Biochemist: The target is a protein tyrosine phosphatase from Swingsia samuiensis: MSSFLFVCTGNICRSPLAELAMRKEAEERQLELDIDSAAIGRWHLGYPPDPRARKVAAKHGIDASHLRARLVKREDFDRFDYILAMDNTHLVHLQEMQPSGSKAKVSLMLDHIPNWEGKEVEDPYYGPDSGFDVTWEQVSEACKNLANKTLGPVPSRK

The starting design is an 86-residue minibinder: QILKLKFLKSKKKISLMLYLEEPMHELMEKAIKDFDPDNKEKEVKEMEEFQEEVLKILKENGFSDKVIESAEKQFKRGIKFFASLR

Where do they meet?

Structural biologist: The binder's second and fourth helices cover target loops bearing I40, W43, D87 and E120 through G127, plus a helical stretch from N88 to E96. All structures and binding effects here are computed, not measured.

Biochemist: Take the binder mutant M17R/H25E/E29M/S70N. On the target, M17 rests against T89, H25 against W43, E29 grazes Y125 and Y126, and S70 hydrogen-bonds to E120.

Structural biologist: Predicted binding is sharply reduced, with no reliable pose. Putting charges into packing positions may hurt, but no single mutation can be blamed.

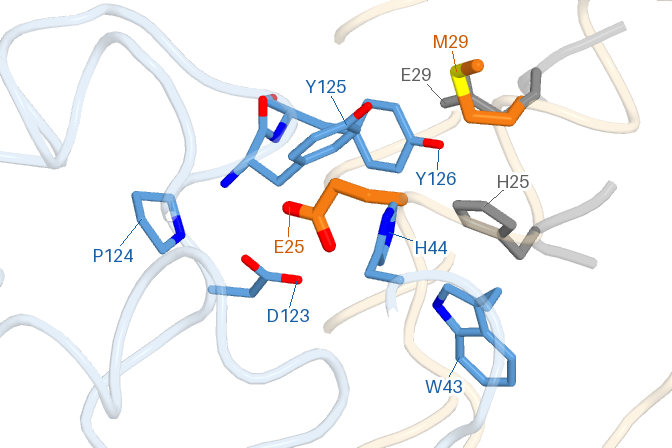
H25E and E29M overlaid on the earlier pose near target W43, Y125 and Y126, with old side chains gray, new ones orange and target residues blue. Each close-up shows one of several predicted models, with close polar atoms joined by dashes; a bond that most other predictions lack is treated as absent in the text.

Biochemist: What about M28S/E29D/S70A? M28 lies against target Y126.

Structural biologist: This is predicted to be strongly deleterious, and placement is uncertain. Serine offers the tyrosine little surface, and alanine cannot hydrogen-bond to target E120, so either could contribute.

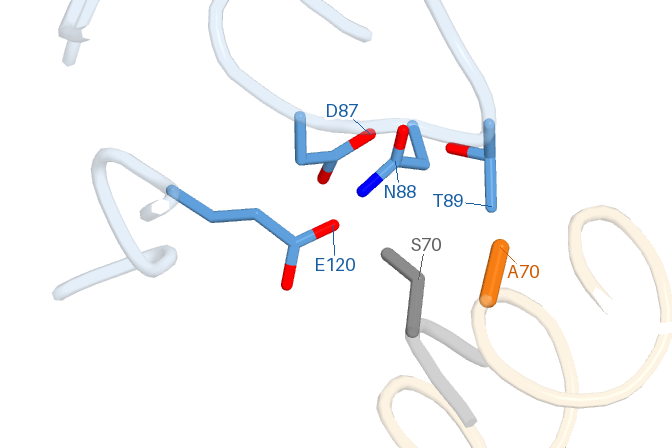
S70A overlaid on the earlier pose near target D87, N88, T89 and E120.

Biochemist: In L3V/E22F/H25F/K59R, E22 and H25 both contact target W43, while L3 and K59 have no lasting contact.

Structural biologist: Predicted affinity is lower. Both phenylalanines meet the target's W43, with F22 also reaching R42 and F25 reaching Y125 and Y126. These contacts don't explain the loss.

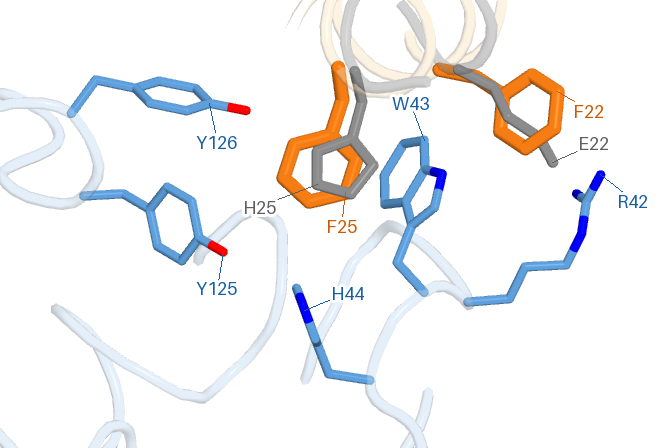
H25F and E22F beside target R42, W43, Y125 and Y126.

Biochemist: And I14N/M28I/S70Q? I14 sits against target H93 and E96.

Structural biologist: Predicted affinity is much lower, and no pose is trustworthy. M28 and S70 are again replaced together, so their roles remain entangled.

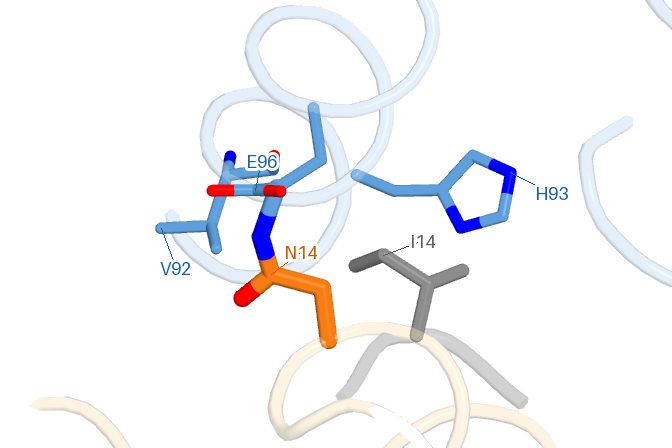
I14N beside target V92, H93 and E96.

Biochemist: Consider E29Q/K73R/Q74R. K73 forms salt bridges with target E120 and E122, and Q74 contacts D123.

Structural biologist: Predicted binding is essentially unchanged. Q29 hydrogen-bonds to target Y126, and R73 retains only the E120 bridge. Binder R74 pairs with target D87 and hydrogen-bonds to T89, but approaches the target's R14. Attraction and repulsion may cancel.

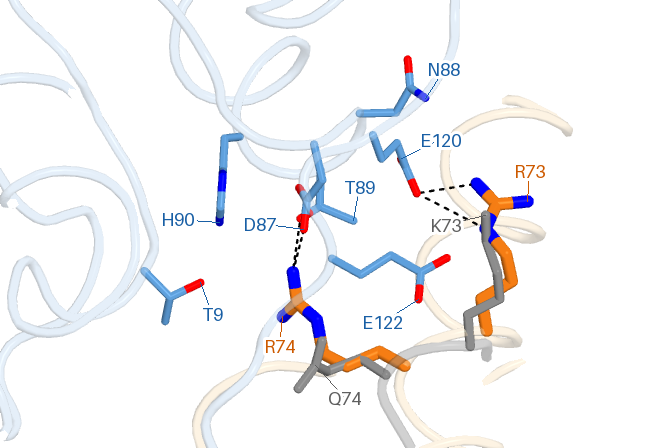
Q74R and K73R near target D87, T89, E120 and E122.

Biochemist: How does K12E/I14R/F81Y fare? K12, in a loop, is near the target's like-charged R74, and F81 leans on Y126.

Structural biologist: It is predicted to be neutral. E12 has no stable contact, binder R14 meets target H93 and makes a backbone hydrogen bond with E96, and Y81 covers Y126 and G127. Relieving the repulsion brings no evident net gain.

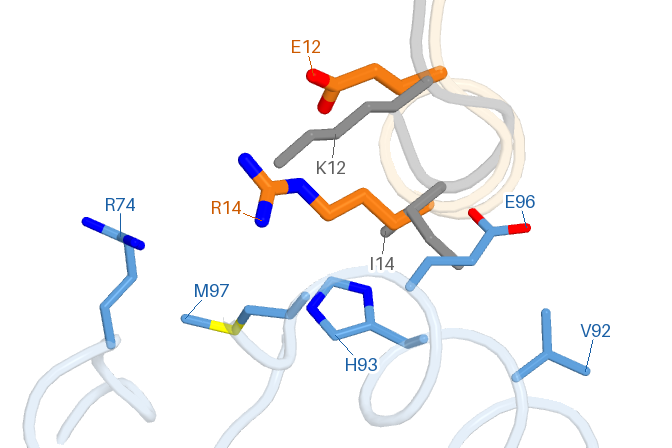
I14R and K12E near target R74, H93 and E96.

Biochemist: Then K12H/E29I/R77H? R77 lies along target E122 in a salt bridge.

Structural biologist: Predicted binding is greatly reduced, without a dependable pose. Histidine is shorter and mostly uncharged, so it probably cannot sustain that bridge, though E29I could also matter.

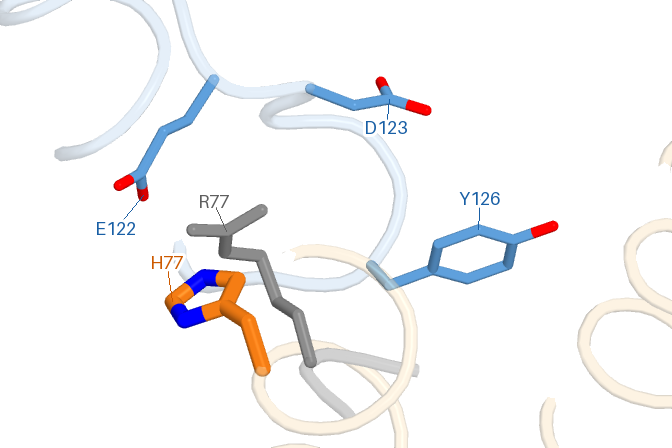
R77H near target E122, D123 and Y126.

Biochemist: K13A/E22F/S70A/R77I includes K13, which just brushes target E96.

Structural biologist: The mutant is predicted to be strongly deleterious and cannot be placed with confidence. It removes both the hydroxyl and the arginine facing target E120 and E122, a plausible cause.

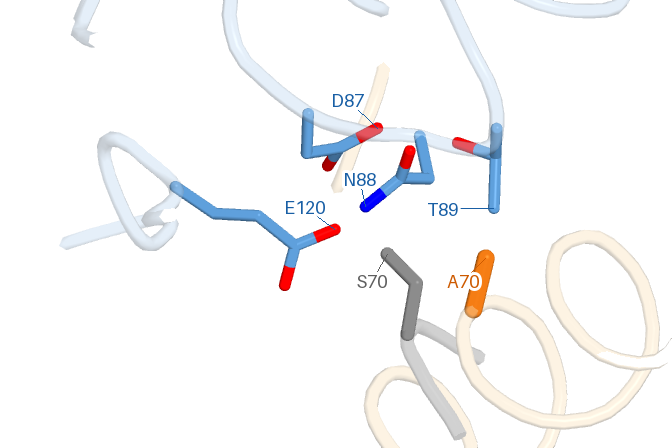
S70A overlaid on the earlier pose near target T89 and E120.

Biochemist: What of E29Y/F81L, both beside target Y126?

Structural biologist: Predicted affinity falls steeply, leaving the pose unresolved. Tyrosine may crowd the loop, or leucine may be a poor substitute for a flat ring.

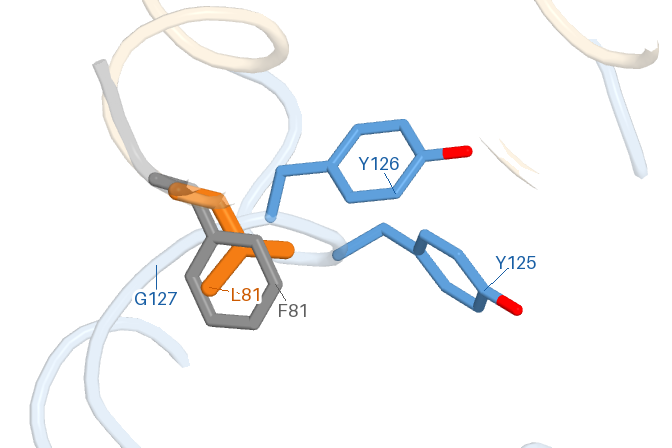
F81L overlaid on the earlier pose near target Y125, Y126 and G127.

Biochemist: I14S/K73R alters the side chains facing target H93 and E96, and E120 and E122.

Structural biologist: Predicted binding is about the same, so the starting sequence remains the working design. S14 touches target E96, and R73 bridges to E120 alone. Position 14 apparently needn't be hydrophobic.

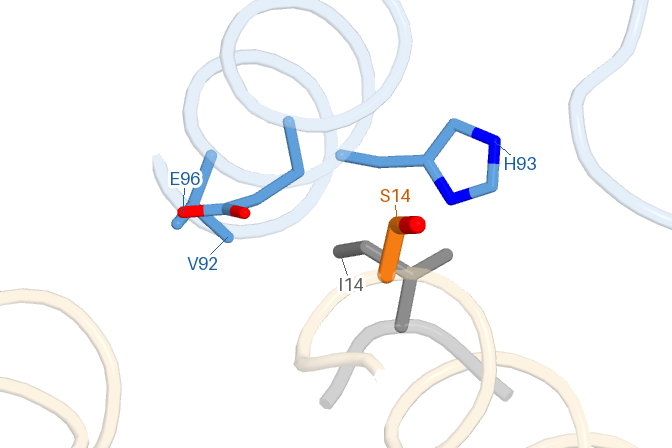
I14S beside target V92, H93 and E96.

Biochemist: And I14S/E21M? E21 only skims target T89.

Structural biologist: Predicted binding is improved, and this becomes the working design. S14 contacts target H93 and E96, with a backbone hydrogen bond to the latter, while M21 settles against W43. Methionine's nonpolar surface probably helps, since I14S gave no gain alongside K73R, but neither mutation is isolated.

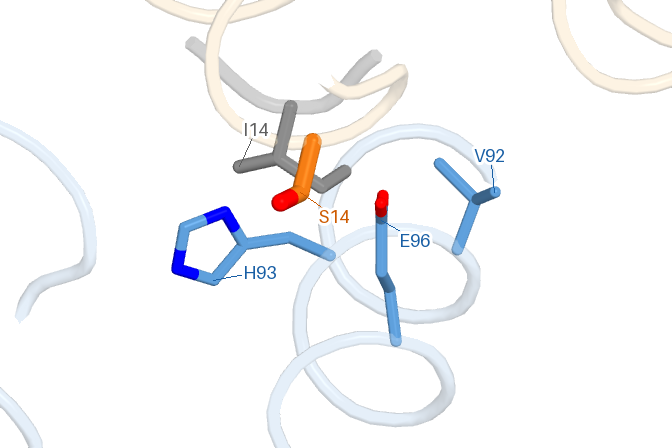
I14S with target V92, H93 and E96.

Biochemist: On that background, take E22Q/Q74R/R77F. E22 contacts target W43, Q74 now hydrogen-bonds to D87 and T89, and R77 engages E122 and the D123 backbone.

Structural biologist: Predicted affinity is far lower. Q22 hydrogen-bonds to target W43, binder R74 again sits by target D87 and R14, and F77 meets Y126 and G127. Q74R was tolerated earlier, so losing R77's polar contacts is the likelier cause.

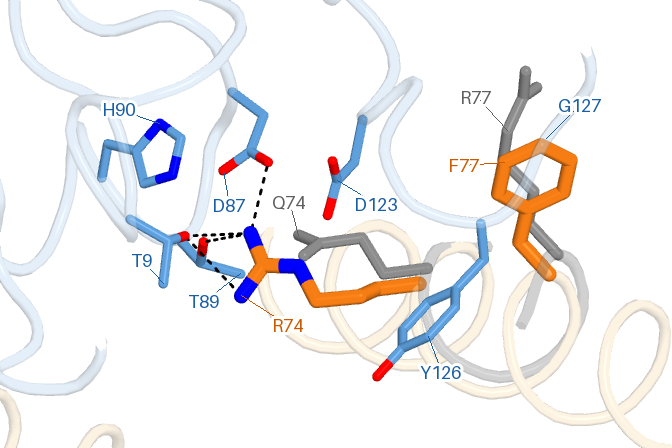
Q74R and R77F near target D87, T89, D123 and Y126.

Biochemist: What about K13L/E41A/F63M? K13 grazes target E96, while E41 in the third helix and F63 in a loop have no persistent contact.

Structural biologist: It is predicted to be beneficial and becomes the working design. L13 makes a backbone hydrogen bond with target E96, and M63 brushes V92. S14 gains a hydrogen bond to target H93, M17 reaches V92 and V67 reaches T89. The binder may seat better against that helix, though credit can't be divided.

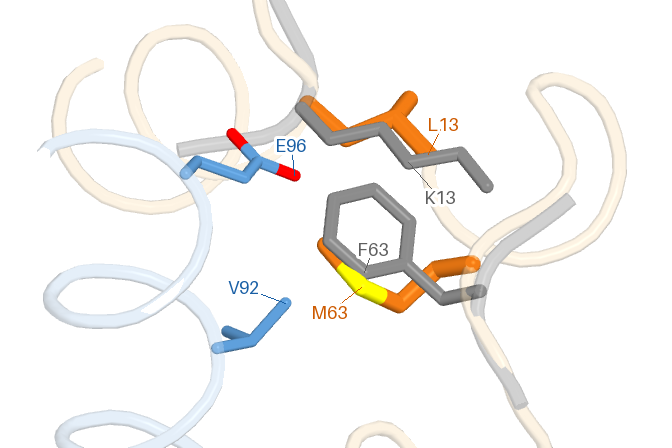
K13L and F63M near target V92 and E96.

Biochemist: Next is L18I/G78Q/F81Y. L18 rests on target I40, G78 hardly touches Y126, and F81 covers Y126 and G127.

Structural biologist: Predicted binding is markedly reduced. I18 adds target H93, Q78 presses on Y126, and Y81 keeps its partners. Glutamine may crowd a spot where glycine left room, though the contacts don't establish that.

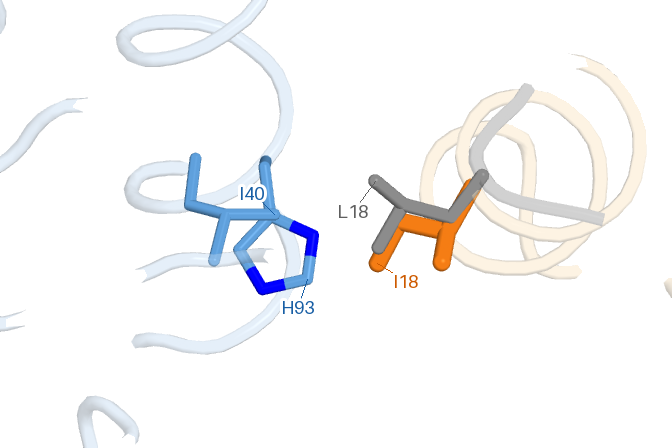
L18I beside target I40 and H93.

Biochemist: And L16Q/L18I/E46K/A71V? Besides L18 on target I40, A71 grazes T89, and L16 and E46 lack steady contacts.

Structural biologist: Predicted affinity is higher, making this the working design. I18 spans target I40 and H93, V71 still grazes T89, and Q16 and K46 gain no partners. Branched isoleucine may fit well, but the gain belongs to the set. This also points away from L18I in the previous loss.

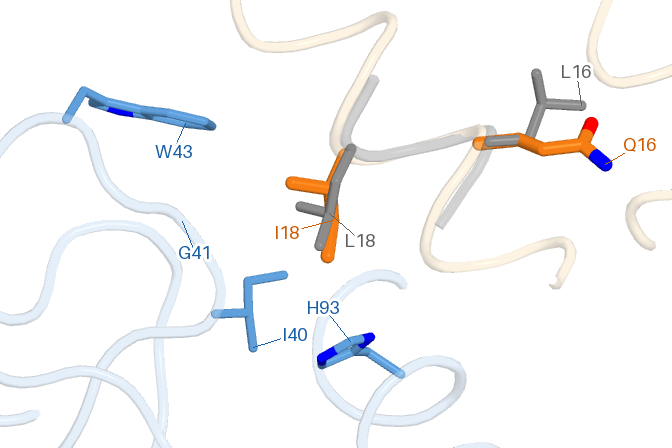
L18I and L16Q near target I40, W43 and H93.

Biochemist: E52D/F81Y changes a third-helix residue without regular contacts and the ring on target Y126 and G127.

Structural biologist: The pair is predicted to be neutral and isn't kept. Y81 makes the same contacts, so its hydroxyl seems dispensable. Its tolerance here further implicates G78Q in the earlier loss.

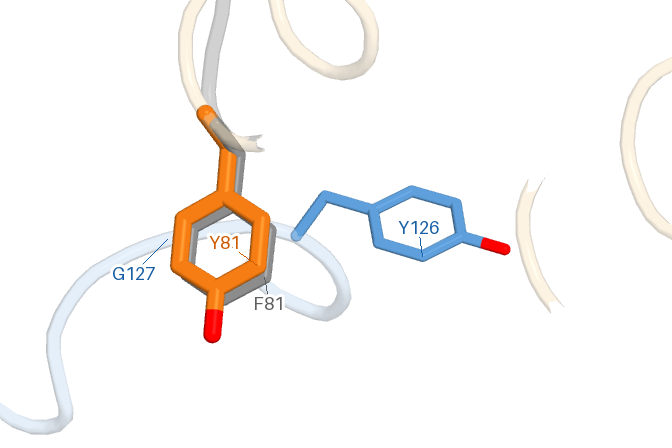
F81Y beside target Y126 and G127.

Biochemist: How about L13I/Q74K/F81Y? L13 lightly touches target E96, and Q74 hydrogen-bonds to D87.

Structural biologist: Predicted binding is heavily reduced. I13 makes a backbone hydrogen bond with target E96, but K74 loses D87 and lies near the target's R14, while S14 loses its hydrogen bond to H93. Unlike arginine, lysine seems to incur repulsion without a compensating salt bridge, although L13I may contribute.

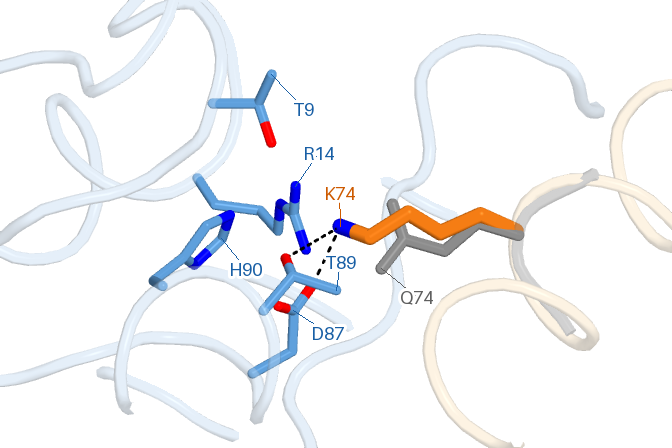
Q74K near target R14, D87 and T89.

Biochemist: Which design is best overall?

Structural biologist: The one carrying K13L/I14S/L16Q/L18I/E21M/E41A/E46K/F63M/A71V. Its modelled interface is confident, and predicted binding is greatly improved over the start.

Its sequence is: QILKLKFLKSKKLSSQMIYLMEPMHELMEKAIKDFDPDNKAKEVKKMEEFQEEVLKILKENGMSDKVIESVEKQFKRGIKFFASLR

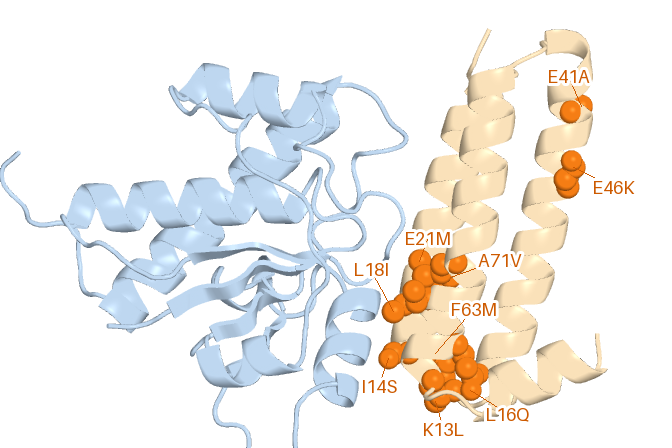
The final complex, with the target pale blue, the binder pale orange and side chains that differ from the start as orange spheres.

Biochemist: So what does this target want from a binder?

Structural biologist: The predictions favor nonpolar side chains at binder positions 17, 18, 21 and 67, against target I40, T89, V92 and H93, with M21 on T89 in the final model. Beside them, a small polar S14 hydrogen-bonds to target H93 and E96. Binder E22 and H25 cover target W43, while M28, I32 and an aromatic ring at 81 surround Y126, and E29 hydrogen-bonds to Y125 and Y126.

The target's acidic residues suit polar partners: binder S70 for E120, Q74 for D87, lysine or arginine at 73 for E120, and R77 for E122. Every mutant replacing S70 or R77 has much lower predicted affinity, though always with other mutations present. With the same caveat, the predictions disfavor replacing M28, paired phenylalanines at 22 and 25, glutamine at 78, and lysine at 74, close to the target's R14.